A binder that docks against exposed β-strands faces two chemical problems at once: it must pair with their backbone hydrogen-bonding groups, and it must fit side chains against a surface that mixes greasy patches with charges. Here that surface belongs to an endonuclease/exonuclease/phosphatase family protein from Parabacteroides distasonis, and the binder is a 71-residue miniprotein.

Target sequence: MSLPGKEEPRVLLCLEYKDYILFNTHFSLDKESRIESIKVINQIATEYDKPIIITGDFNMTPGSNEFEAMKSKWQLLSDPSIKTYPADRPRLRLDYIYGDMKKNFKVTKDVVVDVMSSDHLPLYIDVEF

Starting binder: MKRLRIFKLEADGHVVAVVMEAEELPPVTKEDVRRAYRIARRLVRELRRAGLTSGVISNTEPLEVVVVGLN

Co-folded model of the target and the binder:
């Protein structure tokens, strides 16, 4: 699935499993394309009856318009107060995991891992639904 | 009830999801995470060589399914 990006096109990967859908994405560096990407993702999400989880680098910070735009259709499953970028001196939260509104997702672990294998810190959640 | 562990990694500029589905989820060590990066980087390299934009690896004990969406 294509997503807009002024410097290069981006993609939304959509994988269907038995009991849920996984979306995986990397949003563009320009705000207009990020906002359009949310609209495209919301439209694609209507094609699925199963619960959907998104992993991604959204290139957006808490409090931005695009961060707020996600809240209408998506539950944030990871704590946005913990910074992920740059990994050696984190100042920004750019990376998130969301679930859609079809299920109540219960988050039992939520961890940003202090491993310097990339310029973003990795994160994981444990979730039940 | 579904029980998942979901990682978001970034390997060589590409977003990688790692998903584990299990009845019991063991503690995560830093070495588990470093192993996930090694697997993710291998997948990214293989996709680039093949000219592909996405790929999945299954059965990567104990971490299941690695999902990559290249730009």
């Amino acid at each position: 699935m294509s997503l807009p990006g002024k410097e290069e096109p981006r993609v939304l990967l959509c994988l269907e499993y038995k009991d849920y859908i996984l979306f995986n994405t990397h949003f563009s560096l320009d705000k207009e394309s990020r906002i359009e990407s949310i609209k495209v993702i919301n439209q694609i999400a209507t094609e699925y009856d199963k619960p959907i989880i998104i992993t991604g680098d959204f290139n957006m910070t808490p409090g931005s318009n695009e961060f707020e735009a996600m809240k209408s259709k998506w539950q944030l499953l990871s704590d946005p107060s913990i910074k992920t970028y740059p990994a050696d001196r984190p100042r920004l939260r750019l990376d998130y995991i969301y679930g859609d509104m079809k299920k109540n997702f219960k988050v039992t672990k939520d961890v940003v891992v202090d491993v310097m294998s990339s310029d973003h810190l990795p994160l994981y959640i444990d979730v039940e639904f | 009830m579904k029980r998942l562990r979901i990682f978001k990694l970034e390997a060589d500029g590409h977003v990688v999801a790692v998903v584990m589905e299990a009845e019991e989820l063991p503690p995560v060590t830093k070495e588990d995470v470093r192993r996930a990066y090694r697997i993710a980087r291998r997948l990214v390299r293989e996709l680039r060589r093949a000219g592909l934009t996405s790929g999945v690896i299954s059965n990567t004990e104990p971490l299941e399914v690695v999902v990559v969406g290249l730009n």

Every structure and every effect on binding described here is a computer prediction, not a measurement.

At the outset, the binder's first strand pairs with the target's backbone from Leu123 to Phe129. Its second strand lies by target Asn24 to His26, and its helix rests on the target loop around Val115. Each step makes one or more swaps in the best binder so far, called the template, and is compared with it.

## Step 1: E10Q

E10Q leaves predicted affinity essentially unchanged. Binder Glu10, on the first strand, sits near the target's acidic Asp57, Asp95 and Asp119. Glutamine removes the clash of like charges and hydrogen-bonds to Asp57, while still touching target His120 and Ser118. The chemistry looks more suitable but brings no clear gain, and the template keeps Glu10.

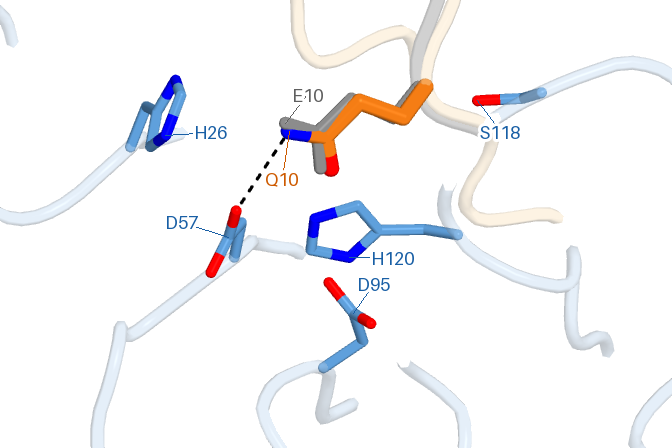
E10Q with target His26, Asp57, Asp95, Ser118 and His120, the old side chain in gray, the new one in orange and target residues in blue. Throughout, dashed lines are the polar contacts of just the one model drawn; the discussion ignores those that don't recur across predictions.

## Step 2: K2Y/V15W

With K2Y/V15W, computed binding goes down. Tyrosine at binder position 2 trades a salt bridge with target Asp19 for a hydrogen bond. On the second strand, Val15 nestles against target Thr25, His26, Gly56 and Asp57 and makes a backbone hydrogen bond to Asn24; tryptophan retains only the His26 contact. The indole may be too bulky, though either swap could be responsible. Both are discarded.

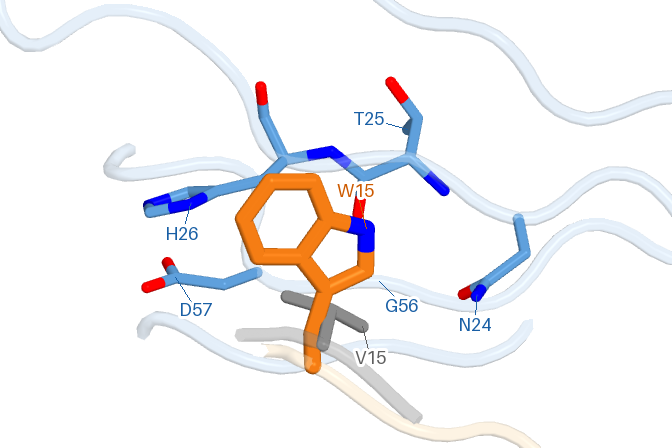
V15W beside target Asn24, Thr25, His26, Gly56 and Asp57.

## Step 3: V19F

V19F comes out level in the prediction. Val19, on the binder's second strand, only grazes target Tyr20 and Leu22, whereas phenylalanine lies against both and reaches Tyr17. The patch evidently has room for a ring without rewarding it, so valine stays.

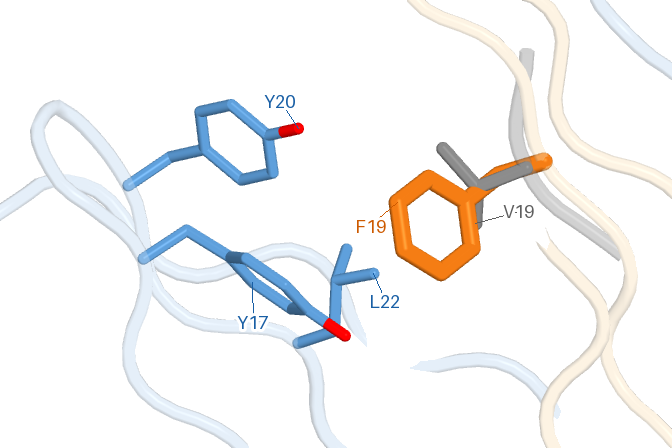
V19F with target Tyr17, Tyr20 and Leu22.

## Step 4: L4E/V15F

Predicted binding is weaker for L4E/V15F. Glutamate keeps the first-strand contacts of binder Leu4, but places a charge against target Tyr20 and Phe129, where shedding water is probably costly. Phe15 touches target His26 and Asp57 while losing Asn24, Thr25 and Gly56. The two effects cannot be separated, and neither swap is kept.

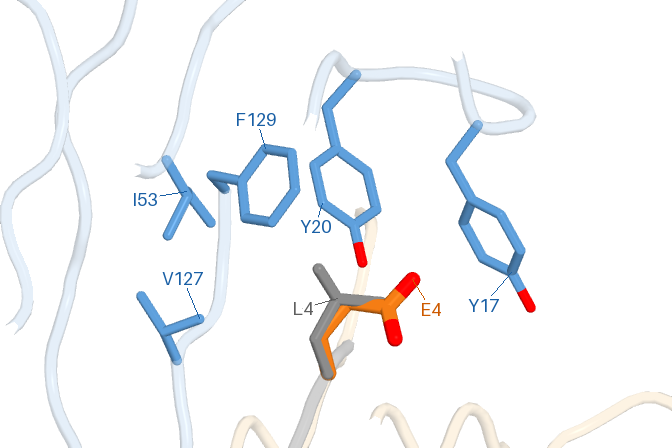
L4E among target Tyr17, Tyr20, Ile53, Val127 and Phe129.

## Step 5: P27Y

P27Y makes no real difference to computed binding. Pro27, in a binder loop, just brushes target Lys109, and tyrosine finds no lasting partner. The position seems peripheral, and the template is unchanged.

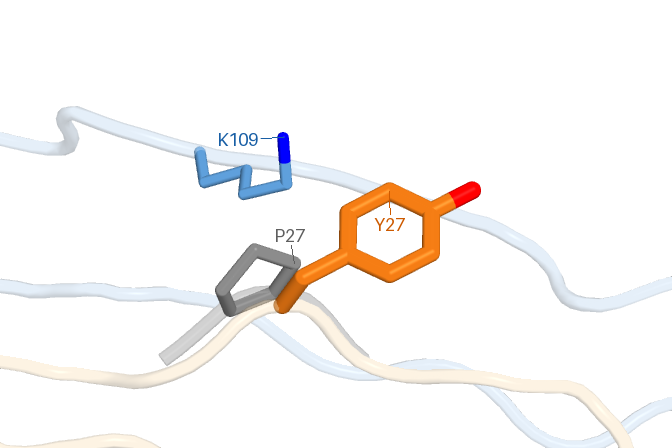
P27Y near target Lys109.

## Step 6: L63R

For L63R, predicted affinity is higher. Neither leucine nor arginine at this position on the binder's fourth strand makes steady contact with the target. The gains appear elsewhere: binder Ile6 packs against target Ile125, binder Val19 settles on target Leu22, and the backbone of binder Gly13 hydrogen-bonds to target His26. The effect is presumably indirect, perhaps a change in how the binder sits. L63R enters the template.

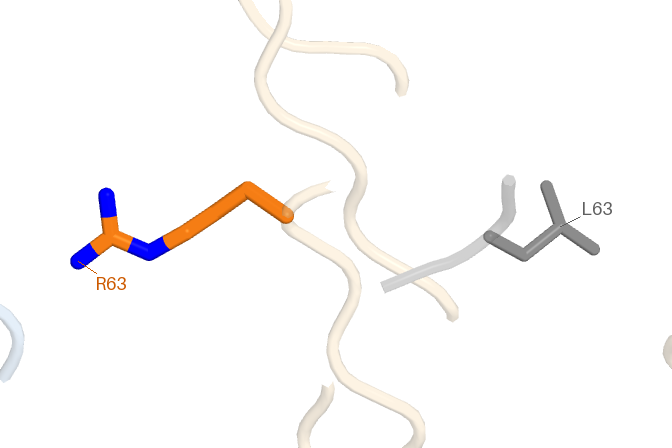
L63R, with the old binder laid onto the new pose and no target residue close enough to be drawn.

## Step 7: E10Q/E64R

E10Q/E64R is predicted to bind about as well as the new template. Binder Gln10 again replaces charge repulsion with a hydrogen bond to target Asp57, while fourth-strand position 64 has no steady target contact as glutamate or arginine. Neutralizing position 10 once more shows no benefit, and both swaps are set aside.

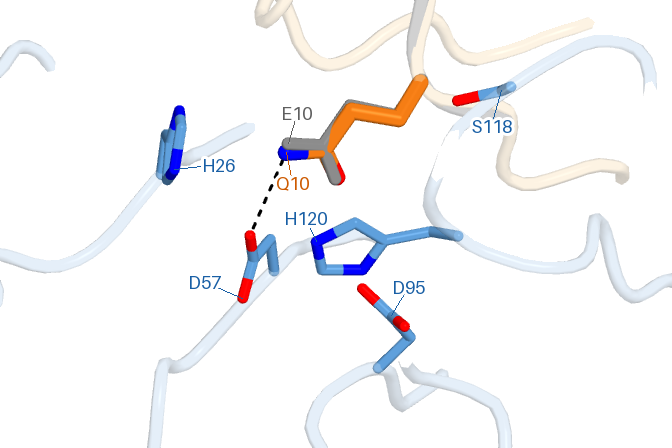
E10Q with target His26, Asp57, Asp95, Ser118 and His120.

## Step 8: L9I/V15L

L9I/V15L comes out behind in the prediction. Isoleucine on the binder's first strand makes fuller contact with target Pro122. Leu15 packs against target Asn24, Thr25 and Gly56, but gives up His26, Asp57 and the backbone bond to Asn24; the bond from binder Gly13 to His26 also disappears. Even one extra carbon may crowd position 15, although L9I is not tested alone. Neither is adopted.

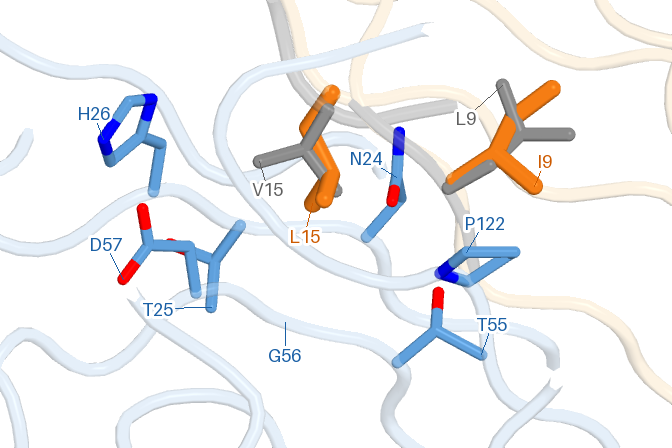
V15L and L9I with target Asn24, Thr25, His26, Thr55, Gly56, Asp57 and Pro122.

## Step 9: E10P

With E10P, computed binding goes down sharply. Proline keeps the backbone bond to target Ser118 and lies against His120, Leu121 and Pro122, but leaves Asp57. Binder Lys8 and Val15 lose their contacts with target Thr55 and Thr25, respectively. Since glutamine is tolerated here, loss of charge is an unlikely cause. More plausibly, proline's rigid ring and missing amide hydrogen distort the strand. Glu10 remains.

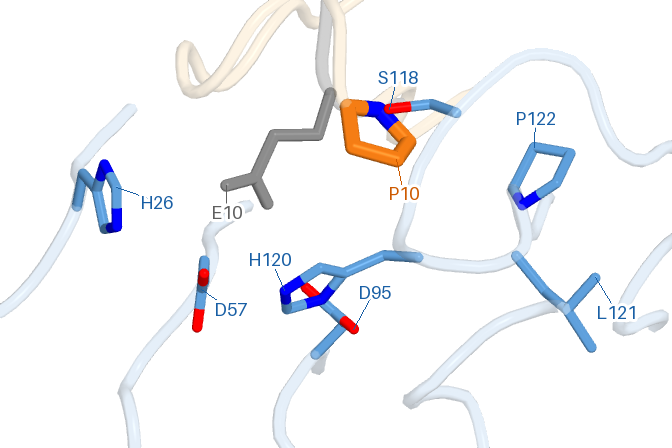
E10P with target His26, Asp57, Asp95, Ser118, His120, Leu121 and Pro122.

## Step 10: F7Y/S54W

Predicted affinity holds steady with F7Y/S54W. Tyr7, on the binder's first strand, rests on target Tyr124 as phenylalanine does. Trp54, on the third strand, touches target Leu13 as serine does. The added hydroxyl and bulk find no new partners, and neither swap is carried forward.

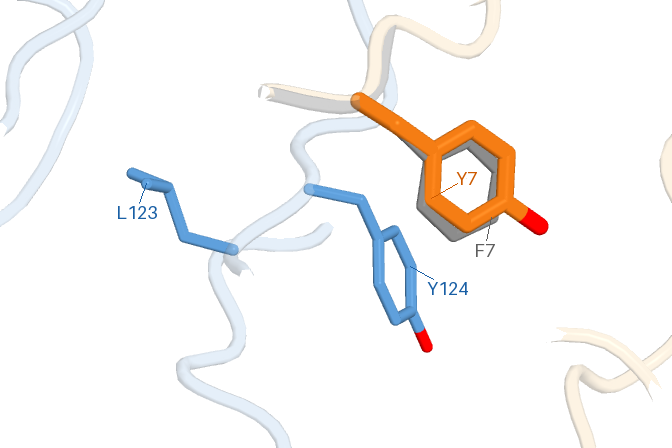
F7Y beside target Leu123 and Tyr124.

## Step 11: T53D/V66R

Predicted binding is stronger for T53D/V66R. Neither original residue has a steady target contact. Asp53, in a binder loop, forms a salt bridge with target Arg10 and a hydrogen bond with His26. Arg66, on the fourth strand, forms a salt bridge with target Glu47 and pairs its backbone with Cys14.

Nearby, binder Leu52 gains target Val11, and binder Ala17 and Gly55 gain target Asn24, while binder Ile6, Lys8 and Val15 each give up some packing. Complementary charges probably help anchor this side of the interface, though the credit cannot be divided between the swaps. Both join the template.

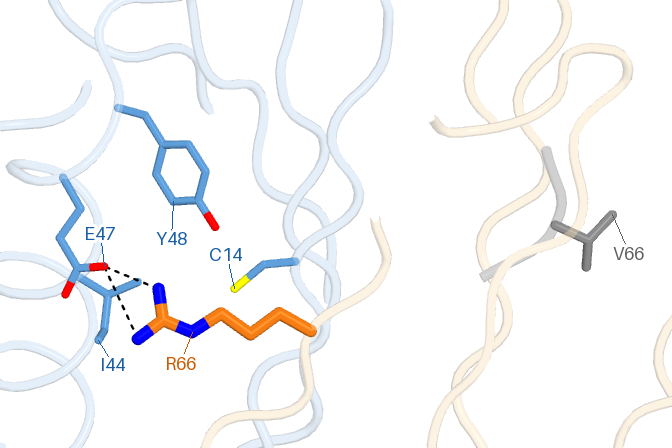
V66R with target Cys14, Ile44, Glu47 and Tyr48, the old binder laid onto the new pose.

## Step 12: L4I

L4I ties with the template in the prediction. Isoleucine preserves the packing on target Tyr20 and Phe129 and the backbone bond to Val127, and now packs against Val127 too. This hydrophobic site appears to accept either isomer, and Leu4 stays.

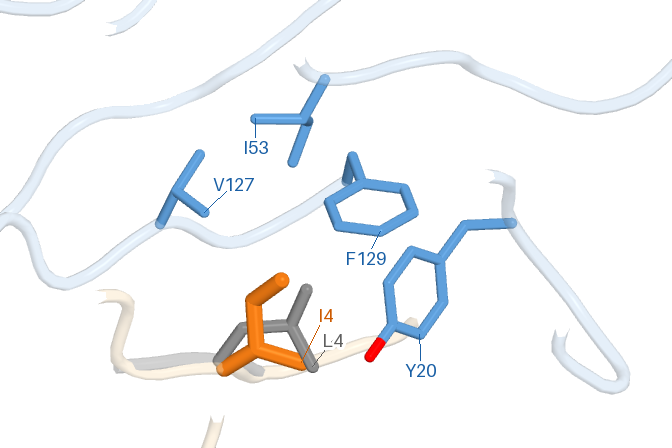
L4I among target Tyr20, Ile53, Val127 and Phe129.

## Step 13: V15F/E21Q

For V15F/E21Q, predicted affinity is much lower. Binder Phe15 loses target Gly56 and the backbone bond to Asn24, lying instead against His26, Asp57 and His120, and binder Glu10 loses contact with Asp57. Second-strand position 21 only skims the target before and after. Position 15 is the likelier cause, since every design that enlarges it falls behind, albeit always alongside another swap. The pair is dropped.

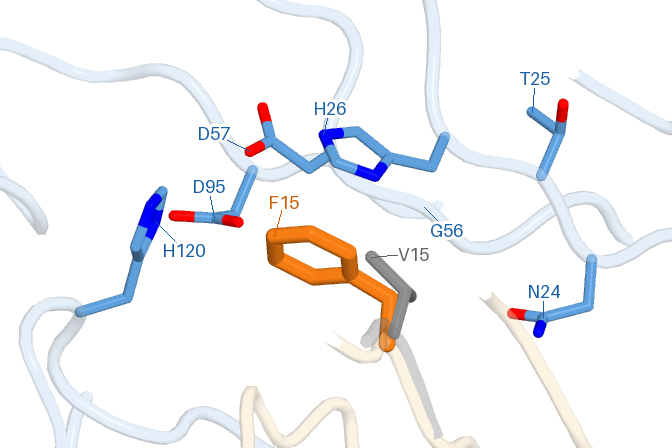
V15F with target Asn24, Thr25, His26, Gly56, Asp57, Asp95 and His120.

## Step 14: V56M/R66I

Computed binding goes down with V56M/R66I. On the binder's third strand, methionine keeps valine's contacts with target Leu15 and Leu22 but loses Asn24. Ile66 still pairs with the backbone of target Cys14, yet cannot form the salt bridge to Glu47. Binder Ser58 and Val67 also lose packing on target Tyr17 and Leu13, respectively. The result fits a useful role for Arg66 without proving it, and the template stands.

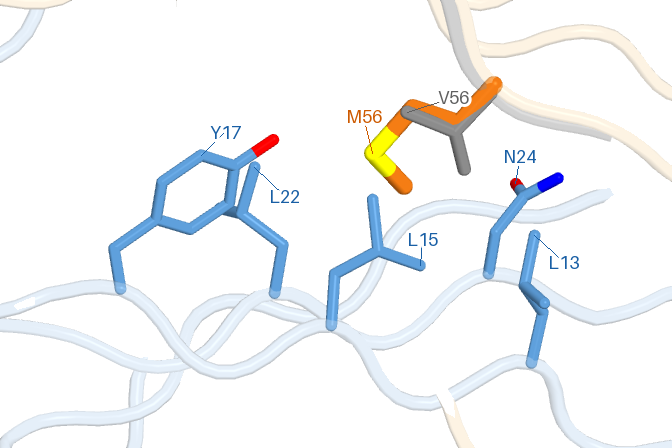
V56M with target Leu13, Leu15, Tyr17, Leu22 and Asn24.

## Step 15: R3K/N71E

R3K/N71E leaves predicted binding about where it was. Lys3, on the binder's first strand, still touches target Glu128 but loses arginine's salt bridge. At the binder's C-terminus, Glu71 exchanges a hydrogen bond to the backbone of target Arg10 for a salt bridge with that residue. The changes may offset each other or may both matter little. Neither is retained.

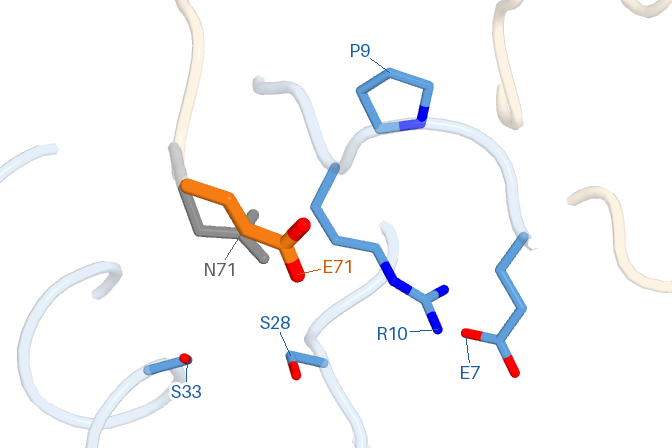
N71E with target Glu7, Pro9, Arg10, Ser28 and Ser33.

## Step 16: E64R

E64R produces no clear change in predicted affinity. In the current template, binder Glu64 pairs its backbone with target Glu16, bringing like charges together. Arginine keeps the pairing and removes the repulsion, but forms no salt bridge. The backbone may matter more than the side chain here, and Glu64 stays.

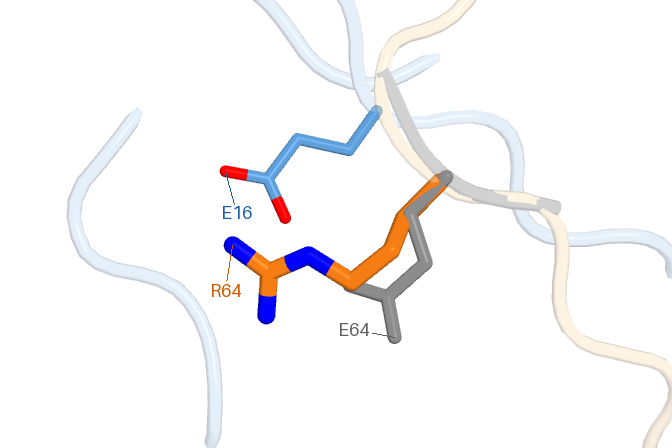
E64R beside target Glu16.

## Step 17: A17V

With A17V, computed binding is much the same. Valine on the binder's second strand keeps alanine's contact with target Asn24 and adds Thr55, while binder Val15 loses target Gly56 and its backbone bond to Asn24. Because that bond can go without a net penalty, its loss alone may not explain the results at position 15. Ala17 is kept.

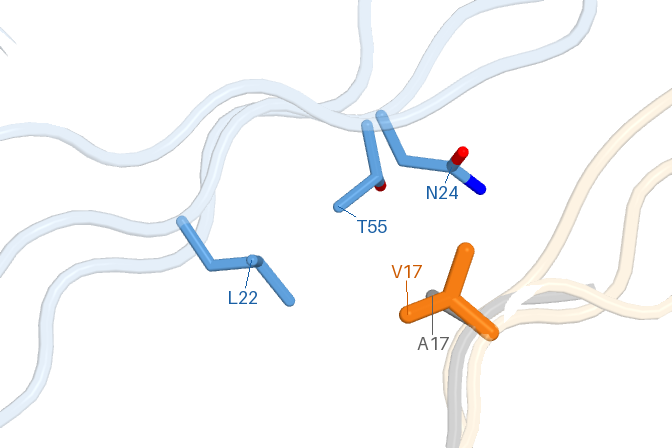
A17V with target Leu22, Asn24 and Thr55.

## Step 18: R3K/L4M

R3K/L4M comes out even in the prediction. Binder Lys3 again forgoes the salt bridge to target Glu128, and Met4 reproduces leucine's contacts with target Tyr20, Val127 and Phe129. Another nonpolar side chain thus appears to serve at position 4. The template is left as it is.

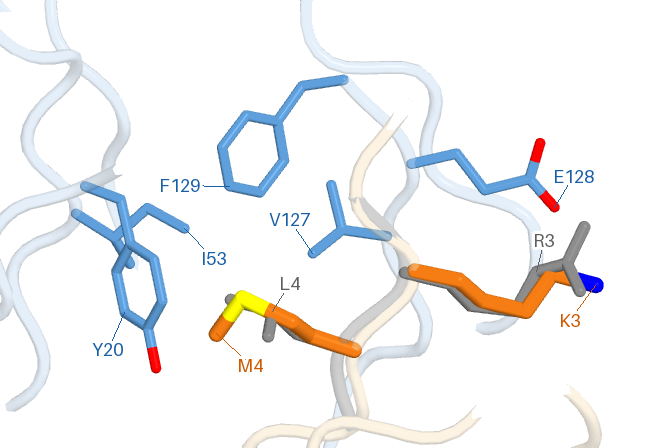
L4M and R3K with target Tyr20, Ile53, Val127, Glu128 and Phe129.

## What the target asks of a binder

The best design is the template from step 11, carrying T53D/L63R/V66R, and its predicted binding is far stronger than that of the starting binder.

Final binder: MKRLRIFKLEADGHVVAVVMEAEELPPVTKEDVRRAYRIARRLVRELRRAGLDSGVISNTEPREVRVVGLN

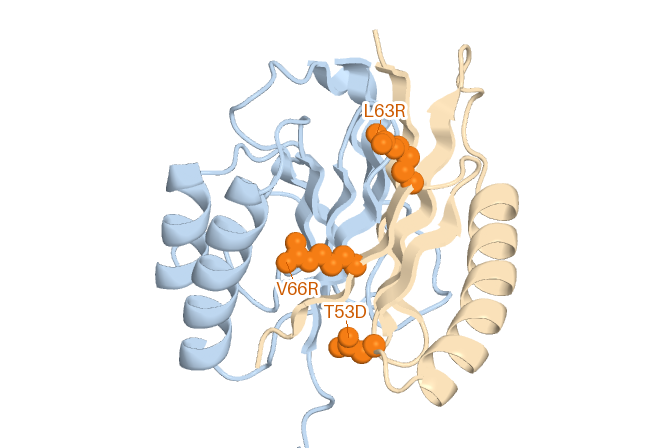
The final complex, with the target in pale blue, the binder in pale orange and the side chains that differ from the start as orange spheres.

The confidently modelled interface rests on backbone pairing along two target strands. Binder Lys2, Leu4, Ile6 and Lys8 pair with the target from Phe129 back to Leu123, while binder Arg63, Glu64, Arg66, Val68 and Leu70 pair from Glu16 back to Arg10. The binder's helix adds Val33 and Tyr37 against target Pro122 and the loop before it.

The predictions favor complementary charges around these strands, notably binder Asp53 facing target Arg10 together with binder Arg66 facing target Glu47. They also favor Arg63, for reasons its side-chain contacts leave unclear. Binder Lys2, Arg5 and Lys8 form salt bridges with target Asp19, Asp126 and Asp95, though none is tested alone. Among the nonpolar positions of the binder, the predictions support leucine, isoleucine or methionine at 4, an aromatic ring at 7, and compact valines at 15 and, more tentatively, 56.

They argue against proline at binder position 10 and, from paired swaps only, against larger residues at 15, a negative charge at 4 and loss of Arg66. Extra bulk at 17, 19, 27 or 54 and relief of charge repulsion at 10 or 64 are tolerated but bring no clear gain in predicted affinity.